A lone tyrosine, set on a helix among lysines and glutamates, was the only aromatic residue in the site examined on a helix-turn-helix transcriptional regulator from Bacteroidota. The binder was an antibody Fv. All structures and binding effects were computed, and none was measured.

Target sequence: MSLSKSPLELYIIEAVKNKRKKLKKSQEDIAKVLGVTVGYIGQIESKKLKSMYSYNQLNELAKYFKCSPKDFMPEEPVEE

Starting Fv: VH: DVQLQESGPSLVKPSQTLSLTCSVTGDSVTANDWSWIRKFPGNRLEYMGYVDYKGDTFYNPSLKSRISITRDTSKNQYYLDLNSVTTEDTATYYCANLEDDYWGQGTLVTVSA VL: DIVLTQSPATLSVTPGNSVSLSCRASQSVRYYLHWYQQKSHESPRLLIKYVLLRSSGIPSRFRGRGRGTRFRLSINSVETEDFGMYFCQQEASDIVTFGGGTKLEIK

This is the structural model for those sequences.
């Protein structure tokens, strides 16, 4: 099995997913926030596909979750 | 909220097939990958396999000749069949989705004559 | 299979003290290493995903570190609800494996 996401990408995806689930929001809810399809959010959350949040999309999600965009980032660089 | 519940017999005789059902509520069985995991006496965990969102399967090679994982999308259930069981298959069986950390309560299956 | 070796097998601690649990992989798993807790009569619960990321609702006293083949789970100021089994789990290969577990018990 080949993973298409880097460790940093997986971290960010999980951080967003954790916020989404803590607030009991669906993939569809954040798809509406970002103006994309629910399928696209599903691709982002897949470790096997390359689709990923843009910087601007992370900023919009931070506004929606009422948190800082830095809350999606690890405190230290992720080494391969 | 997603909930998983195992059901099936608690006692199976050697050489028979162990058959378990996982009922999924709060999510579609076609929306995720769904796994079977077992915990032996002595607390060892073994990943048995999964059925993915497309219905394709992956099995632990140690079980490949004996294991079958299937699903029924109309009932929103997925299943474990483990053939030719021995007492070594006595364990607590969990249905789970590891990606999102959903687990059933677990069901103890004892293989005994 | 990638073998995960956890040590110690049992760790006795007085509540309030800190502990560190070890997980060693037989070959590199990079960052695809997770930690689970399982209390008596409960299902496993994800604590930390991808070495570093605490799952939703997990207290900050739980911290993971490591990469490659050597990983640790730290629990600062252990609380009574923390006693139970801890497992590491890898998904770097197609075959998911779990460590043998560490039992955290009251001293």

Heavy- and light-chain residues carry the prefixes H: and L:, target residues carry none, and numbering is sequential along each chain. Each variant was built on the template, the best design so far, and compared with it. In the starting model, L:Tyr31, L:Tyr32, L:Tyr50, L:Leu52 and L:Leu53 covered a largely nonpolar patch including Leu3, Pro7, Leu10 and Tyr11. Around it, heavy-chain acids paired with Lys17 and Lys21, L:Glu91 with Lys47, and L:Lys49 with Glu14.

H:Tyr50→Ser + L:Tyr32→Ser left the predicted stability of the complex about unchanged, and the starting design remained the template. L:Tyr32 had rested against Leu3 and Leu10, whereas H:Tyr50 had made no consistent contact. The variant could not be placed reliably on the target, so the tie was weak evidence that either ring was dispensable.

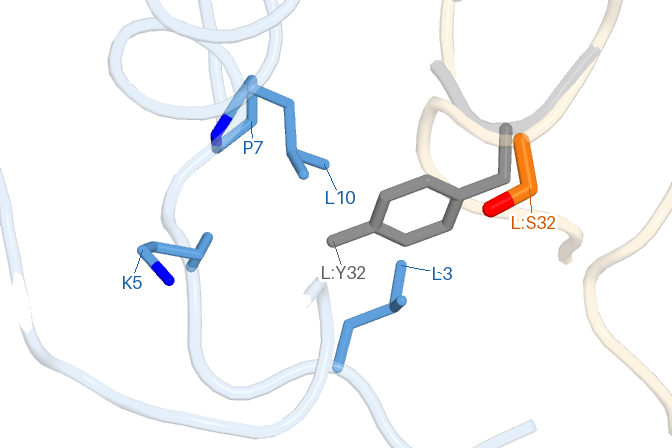
L:Tyr32→Ser is shown with the old side chain in gray, the new one in orange, and target residues Leu3, Lys5, Pro7 and Leu10 in blue. Dashes in these pictures mark polar contacts in a single prediction; the discussion ignores those that don't recur across predictions.

For the binder carrying H:Glu99→Asp + L:Ser55→Gln, predicted association was favored over the template, and both mutations were carried forward. H:Glu99 had paired with Lys17 but lay close to the like-charged Glu14. The shorter aspartate paired with Lys47 instead, which may have relieved repulsion. L:Gln55 only grazed Glu14 and Asn18, while L:Tyr32 gained a hydrogen bond to the Lys5 backbone. Neither mutation was tested alone.

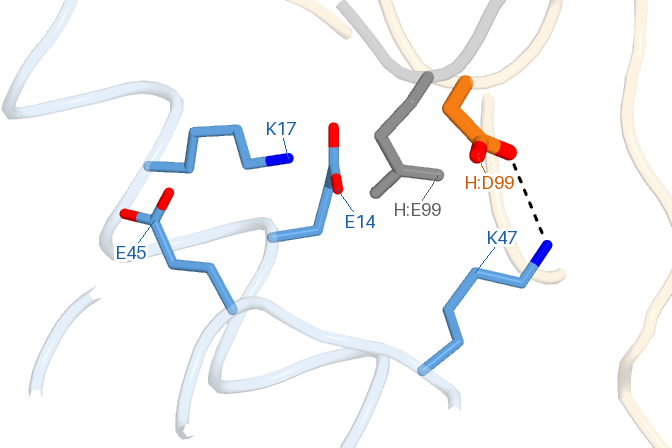
H:Glu99→Asp is shown with target residues Glu14, Lys17, Glu45 and Lys47.

Applied to the template, H:Asn32→Gly + L:Val96→Pro was computed to be binding-neutral and was not retained. These positions, in CDR-H1 and CDR-L3, made no lasting contact with the target before or after mutation, consistent with the lack of effect.

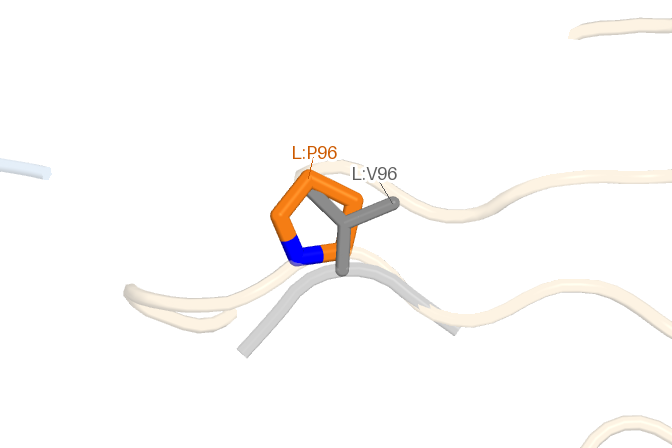
L:Val96→Pro is shown with no target residue near enough to draw.

L:Leu52→Asn + L:Leu53→Met did not appreciably move predicted binding, and the template stood. In CDR-L2, methionine preserved the packing of L:Leu53 against Tyr11, Glu14 and Ala15, whereas the polar L:Asn52 kept only a glancing contact with Tyr11. Close packing by L:Leu52 thus appeared nonessential in this combination.

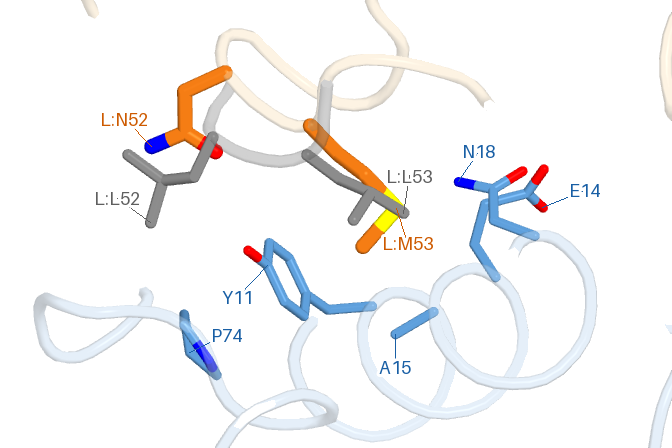
L:Leu52→Asn + L:Leu53→Met is shown with target residues Tyr11, Glu14, Ala15, Asn18 and Pro74.

The modeled complex suggested that H:Asp100→Leu + L:Arg30→His + L:Tyr50→Phe loosened binding, and the variant was dropped. Leucine could not replace the salt bridges from H:Asp100 to Lys17 and Lys21, and histidine lost the contacts of L:Arg30 with Pro7 and Glu80. L:Phe50 still lay against Leu10 and Glu14. Removing an acid beside the lysines was a plausible cause, although the other mutations and a shift in the binder's placement prevented a firm assignment.

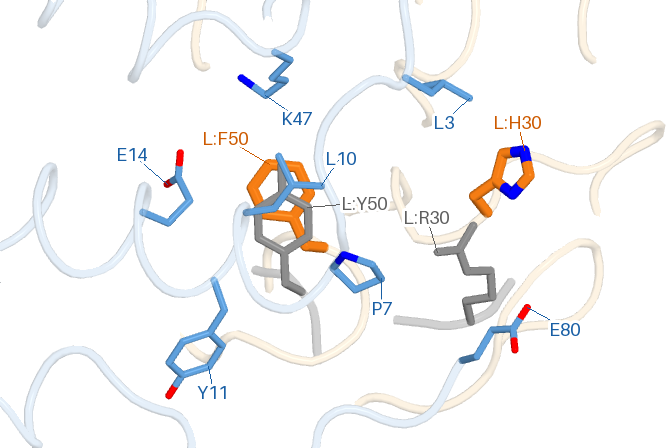
L:Arg30→His + L:Tyr50→Phe is shown with target residues including Pro7, Leu10, Glu14 and Glu80.

The computed outcome of L:Leu53→Val + L:Gln55→Thr was a complex of about the same stability, so the template was kept. The smaller valine retained Tyr11 and Glu14 but no longer reached Ala15, and threonine merely brushed Asn18. Contact with Ala15 therefore seemed optional.

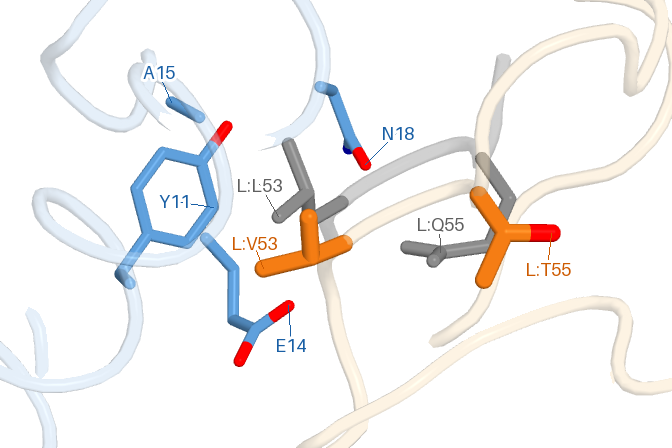
L:Leu53→Val + L:Gln55→Thr is shown with target residues Tyr11, Glu14, Ala15 and Asn18.

With L:Arg30→Ala + L:Leu53→Gly, predicted association was disfavored relative to the template, which stayed in place. The mutations removed side chains that had covered Pro7 and Glu80 from CDR-L1, and Tyr11, Glu14 and Ala15 from CDR-L2. Lost packing or a more flexible loop could have been responsible, but no dependable model of the bound variant was obtained.

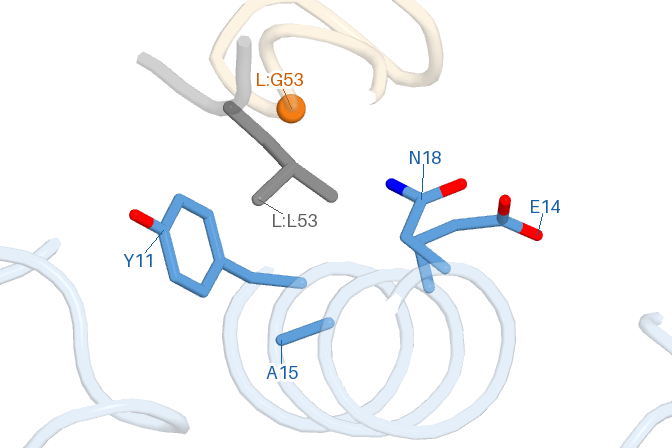
L:Leu53→Gly is shown with target residues Tyr11, Glu14, Ala15 and Asn18.

Applied to the template, L:Leu53→Val + L:Glu91→Asp was predicted to favor binding, and this variant became the template. In CDR-L3, aspartate kept the salt bridge to Lys47 and added packing and a backbone hydrogen bond there. L:Tyr32 also came to lie against Lys47, while H:Asp99 lost its pairing with it. Valine again covered Tyr11 and Glu14. Because valine had earlier been part of a neutral pair, a closer fit of the shorter acid was the likelier source of the gain, though it was not isolated.

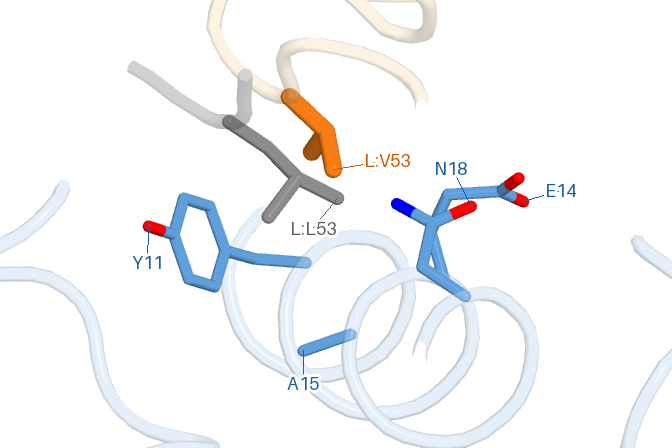
L:Leu53→Val is shown with target residues Tyr11, Glu14, Ala15 and Asn18.

L:Tyr31→Ser + L:Ala92→Ile made little difference to modeled binding and was not adopted. Serine still touched Pro7 but gave up the tyrosine's packing against Val78 and its hydrogen bond to the Glu79 backbone. Isoleucine settled against Leu3, which alanine had scarcely reached. Either both effects were small or a loss offset a gain.

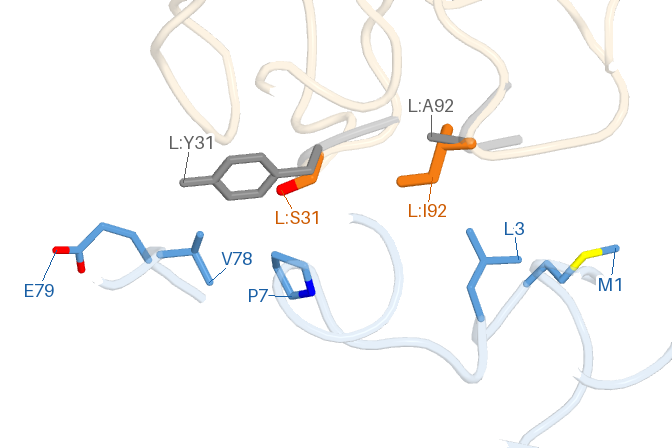
L:Tyr31→Ser + L:Ala92→Ile is shown with target residues Met1, Leu3, Pro7, Val78 and Glu79.

Modeling indicated that L:Tyr31→Met + L:Tyr32→Trp greatly loosened binding, and the pair was discarded. Methionine kept only Pro7, as serine had. Tryptophan covered Leu3 and Leu10 but lost the contact with Lys47 and the hydrogen bond to the Lys5 backbone. Since similar losses at L:Tyr31 had been tolerated in the preceding variant, a poor fit of the bulkier indole was the more probable explanation.

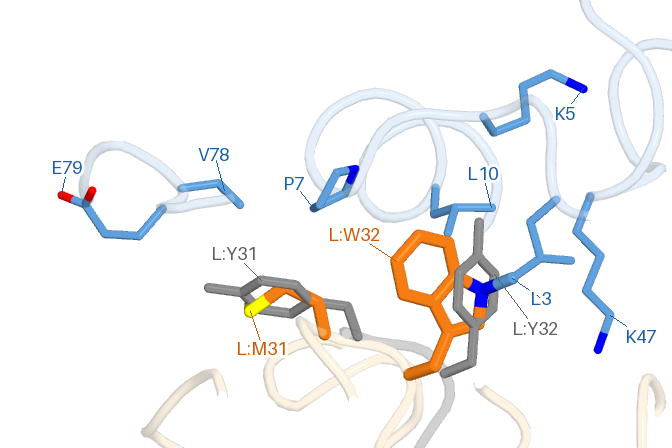
L:Tyr31→Met + L:Tyr32→Trp is shown with target residues including Leu3, Lys5, Pro7, Leu10 and Lys47.

L:Val53→Tyr + L:Asp91→Asn was predicted to destabilize the complex severely and was not kept. Tyrosine extended the valine's packing to Ala15 and Asn18 and hydrogen-bonded to Asn18, while L:Arg54 lost its backbone bond to that residue. Asparagine, similar to aspartate in shape but uncharged, preserved the packing and backbone bond at Lys47 without the salt bridge. The loss of charge, crowding by the new ring, or both may have outweighed the added contacts.

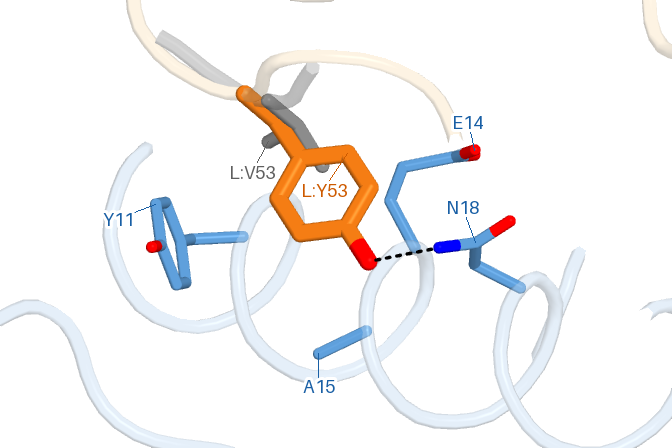
L:Val53→Tyr is shown with target residues Tyr11, Glu14, Ala15 and Asn18.

For the binder carrying L:Tyr32→Val + L:Gln55→Glu, computed association was less favorable than for the template, which was retained. Valine reached Leu3 and Lys47 but neither Leu10 nor the Lys5 backbone, and L:Asp91 lost its backbone bond to Lys47. Glutamate replaced a marginal contact with a negative charge near Glu14. Both reduced packing and repulsion could have contributed.

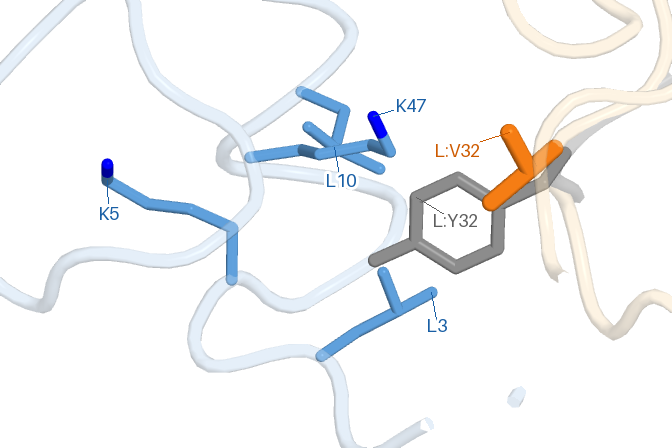
L:Tyr32→Val is shown with target residues Leu3, Lys5, Leu10 and Lys47.

Introduced into the template, H:Tyr53→Lys + H:Phe58→Gly + L:Ala92→Ile favored predicted binding, and all three mutations were carried forward. Neither CDR-H2 position engaged the target consistently before or after, and isoleucine here, like alanine, only skimmed Met1 and Leu3. L:Tyr50 regained packing against Glu14, but the contacts at the mutated positions did not explain the improvement.

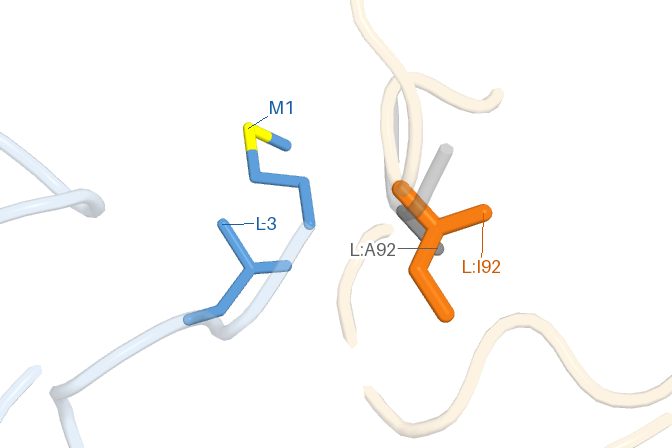
L:Ala92→Ile is shown with target residues Met1 and Leu3.

L:Arg30→Glu + L:Val53→Asn + L:Asp91→Ala strongly impaired modeled binding and was rejected. The first mutation exchanged faint contacts with Leu3 and Lys5 for an equally faint one with Ser4. Asparagine still lay against Tyr11 and Glu14, though with a polar group in place of valine's hydrocarbon. Alanine retained the backbone bond to Lys47 but not the salt bridge. That loss was shared with the L:Asn91 variant, suggesting that the charge mattered, although L:Val53 had been replaced both times.

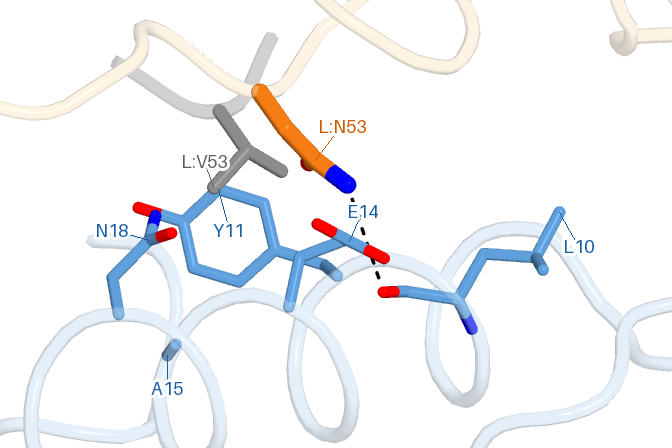
L:Val53→Asn is shown with target residues Leu10, Tyr11, Glu14, Ala15 and Asn18.

The modeled complex suggested that L:Tyr50→Trp + L:Asp94→Asn made binding far looser, and the template was unchanged. Tryptophan kept the packing against Leu10 and Glu14, reached Lys47 and hydrogen-bonded to Glu14. In CDR-L3, asparagine reduced a salt bridge with Lys48 to a hydrogen bond. The lost charge pairing, or strain from accommodating the larger ring, may have cost more than the new contacts returned.

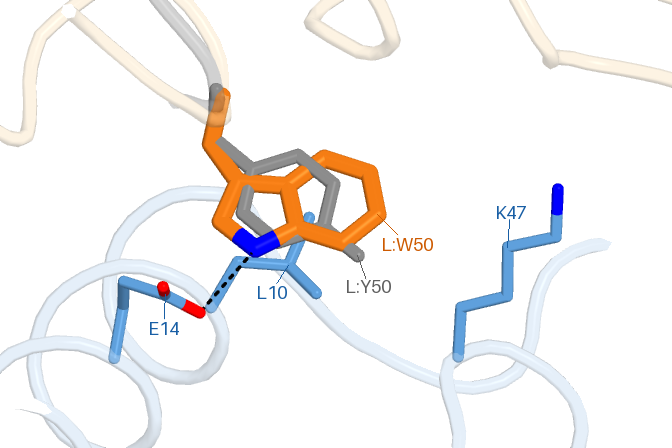
L:Tyr50→Trp is shown with target residues Leu10, Glu14 and Lys47.

The predicted outcome of H:Asp100→Gln + L:Tyr32→Phe was a less stable complex, and neither mutation was kept. Glutamine preserved the backbone hydrogen bond to Lys21 but lost the salt bridge to Lys17. Phenylalanine matched the tyrosine's packing against Leu3, Leu10 and Lys47. Together with the earlier H:Leu100 variant, this pointed to a need for the acid, without excluding a role for the tyrosine hydroxyl.

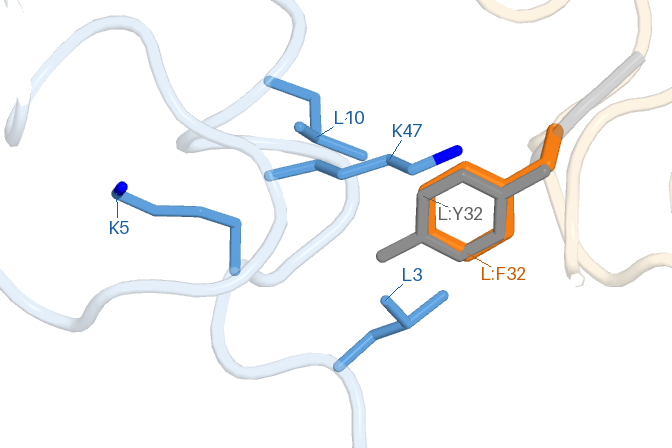
L:Tyr32→Phe is shown with target residues Leu3, Lys5, Leu10 and Lys47.

For the binder carrying H:Tyr102→Arg + L:Arg54→Tyr, association was predicted to be disfavored, and the template stood. Arginine lost the slight contact of H:Tyr102 with Lys21, while the backbone bond from L:Arg54 to Asn18 survived the change of side chain. A positive charge near the lysine-rich helix may have been unfavorable, but the contacts offered no clear explanation.

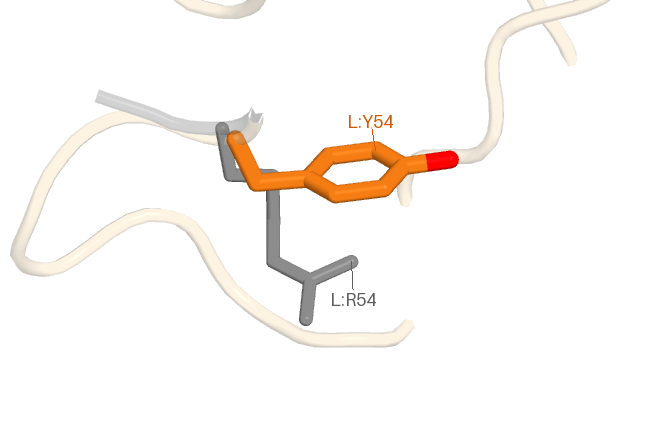
L:Arg54→Tyr is shown with no target residue near enough to draw.

The best design overall combined H:Tyr53→Lys + H:Phe58→Gly + H:Glu99→Asp + L:Leu53→Val + L:Ser55→Gln + L:Glu91→Asp + L:Ala92→Ile. Its predicted binding was far better than that of the starting Fv, and its interface was modeled with moderate confidence.

Final Fv: VH: DVQLQESGPSLVKPSQTLSLTCSVTGDSVTANDWSWIRKFPGNRLEYMGYVDKKGDTGYNPSLKSRISITRDTSKNQYYLDLNSVTTEDTATYYCANLDDDYWGQGTLVTVSA VL: DIVLTQSPATLSVTPGNSVSLSCRASQSVRYYLHWYQQKSHESPRLLIKYVLVRQSGIPSRFRGRGRGTRFRLSINSVETEDFGMYFCQQDISDIVTFGGGTKLEIK

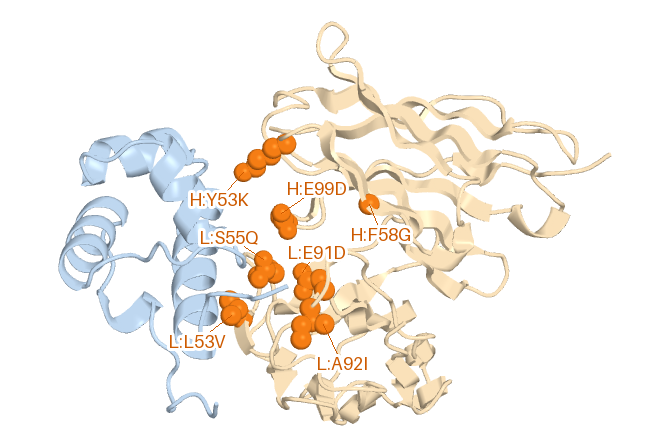
The whole final complex is shown with the target in pale blue, the binder in pale orange, and side chains that differ from the start as orange spheres.

Taken together, the predictions favored a binder that met the target's lysines with short acidic side chains: L:Asp91 at Lys47, L:Asp94 at Lys48 and H:Asp100 at Lys17, with aspartate also at neighboring H:99. Every variant that neutralized one of the first three fared worse, although each carried other mutations. Over the nonpolar patch, the favored arrangement placed L:Tyr32 against Leu3, Leu10 and Lys47, L:Tyr50 against Leu10 and Glu14, and a modest nonpolar side chain such as L:Val53 against Tyr11, with L:Lys49 countering the charge of Glu14. L:Tyr31 and L:Leu52 appeared more tolerant of change. The predictions argued against combinations that removed those acids, added an acid beside Glu14, put tryptophan at L:32 or L:50, or placed glycine, asparagine or tyrosine at L:53. Matched charges and moderately sized side chains were favored over larger rings, even where those rings touched more of the target.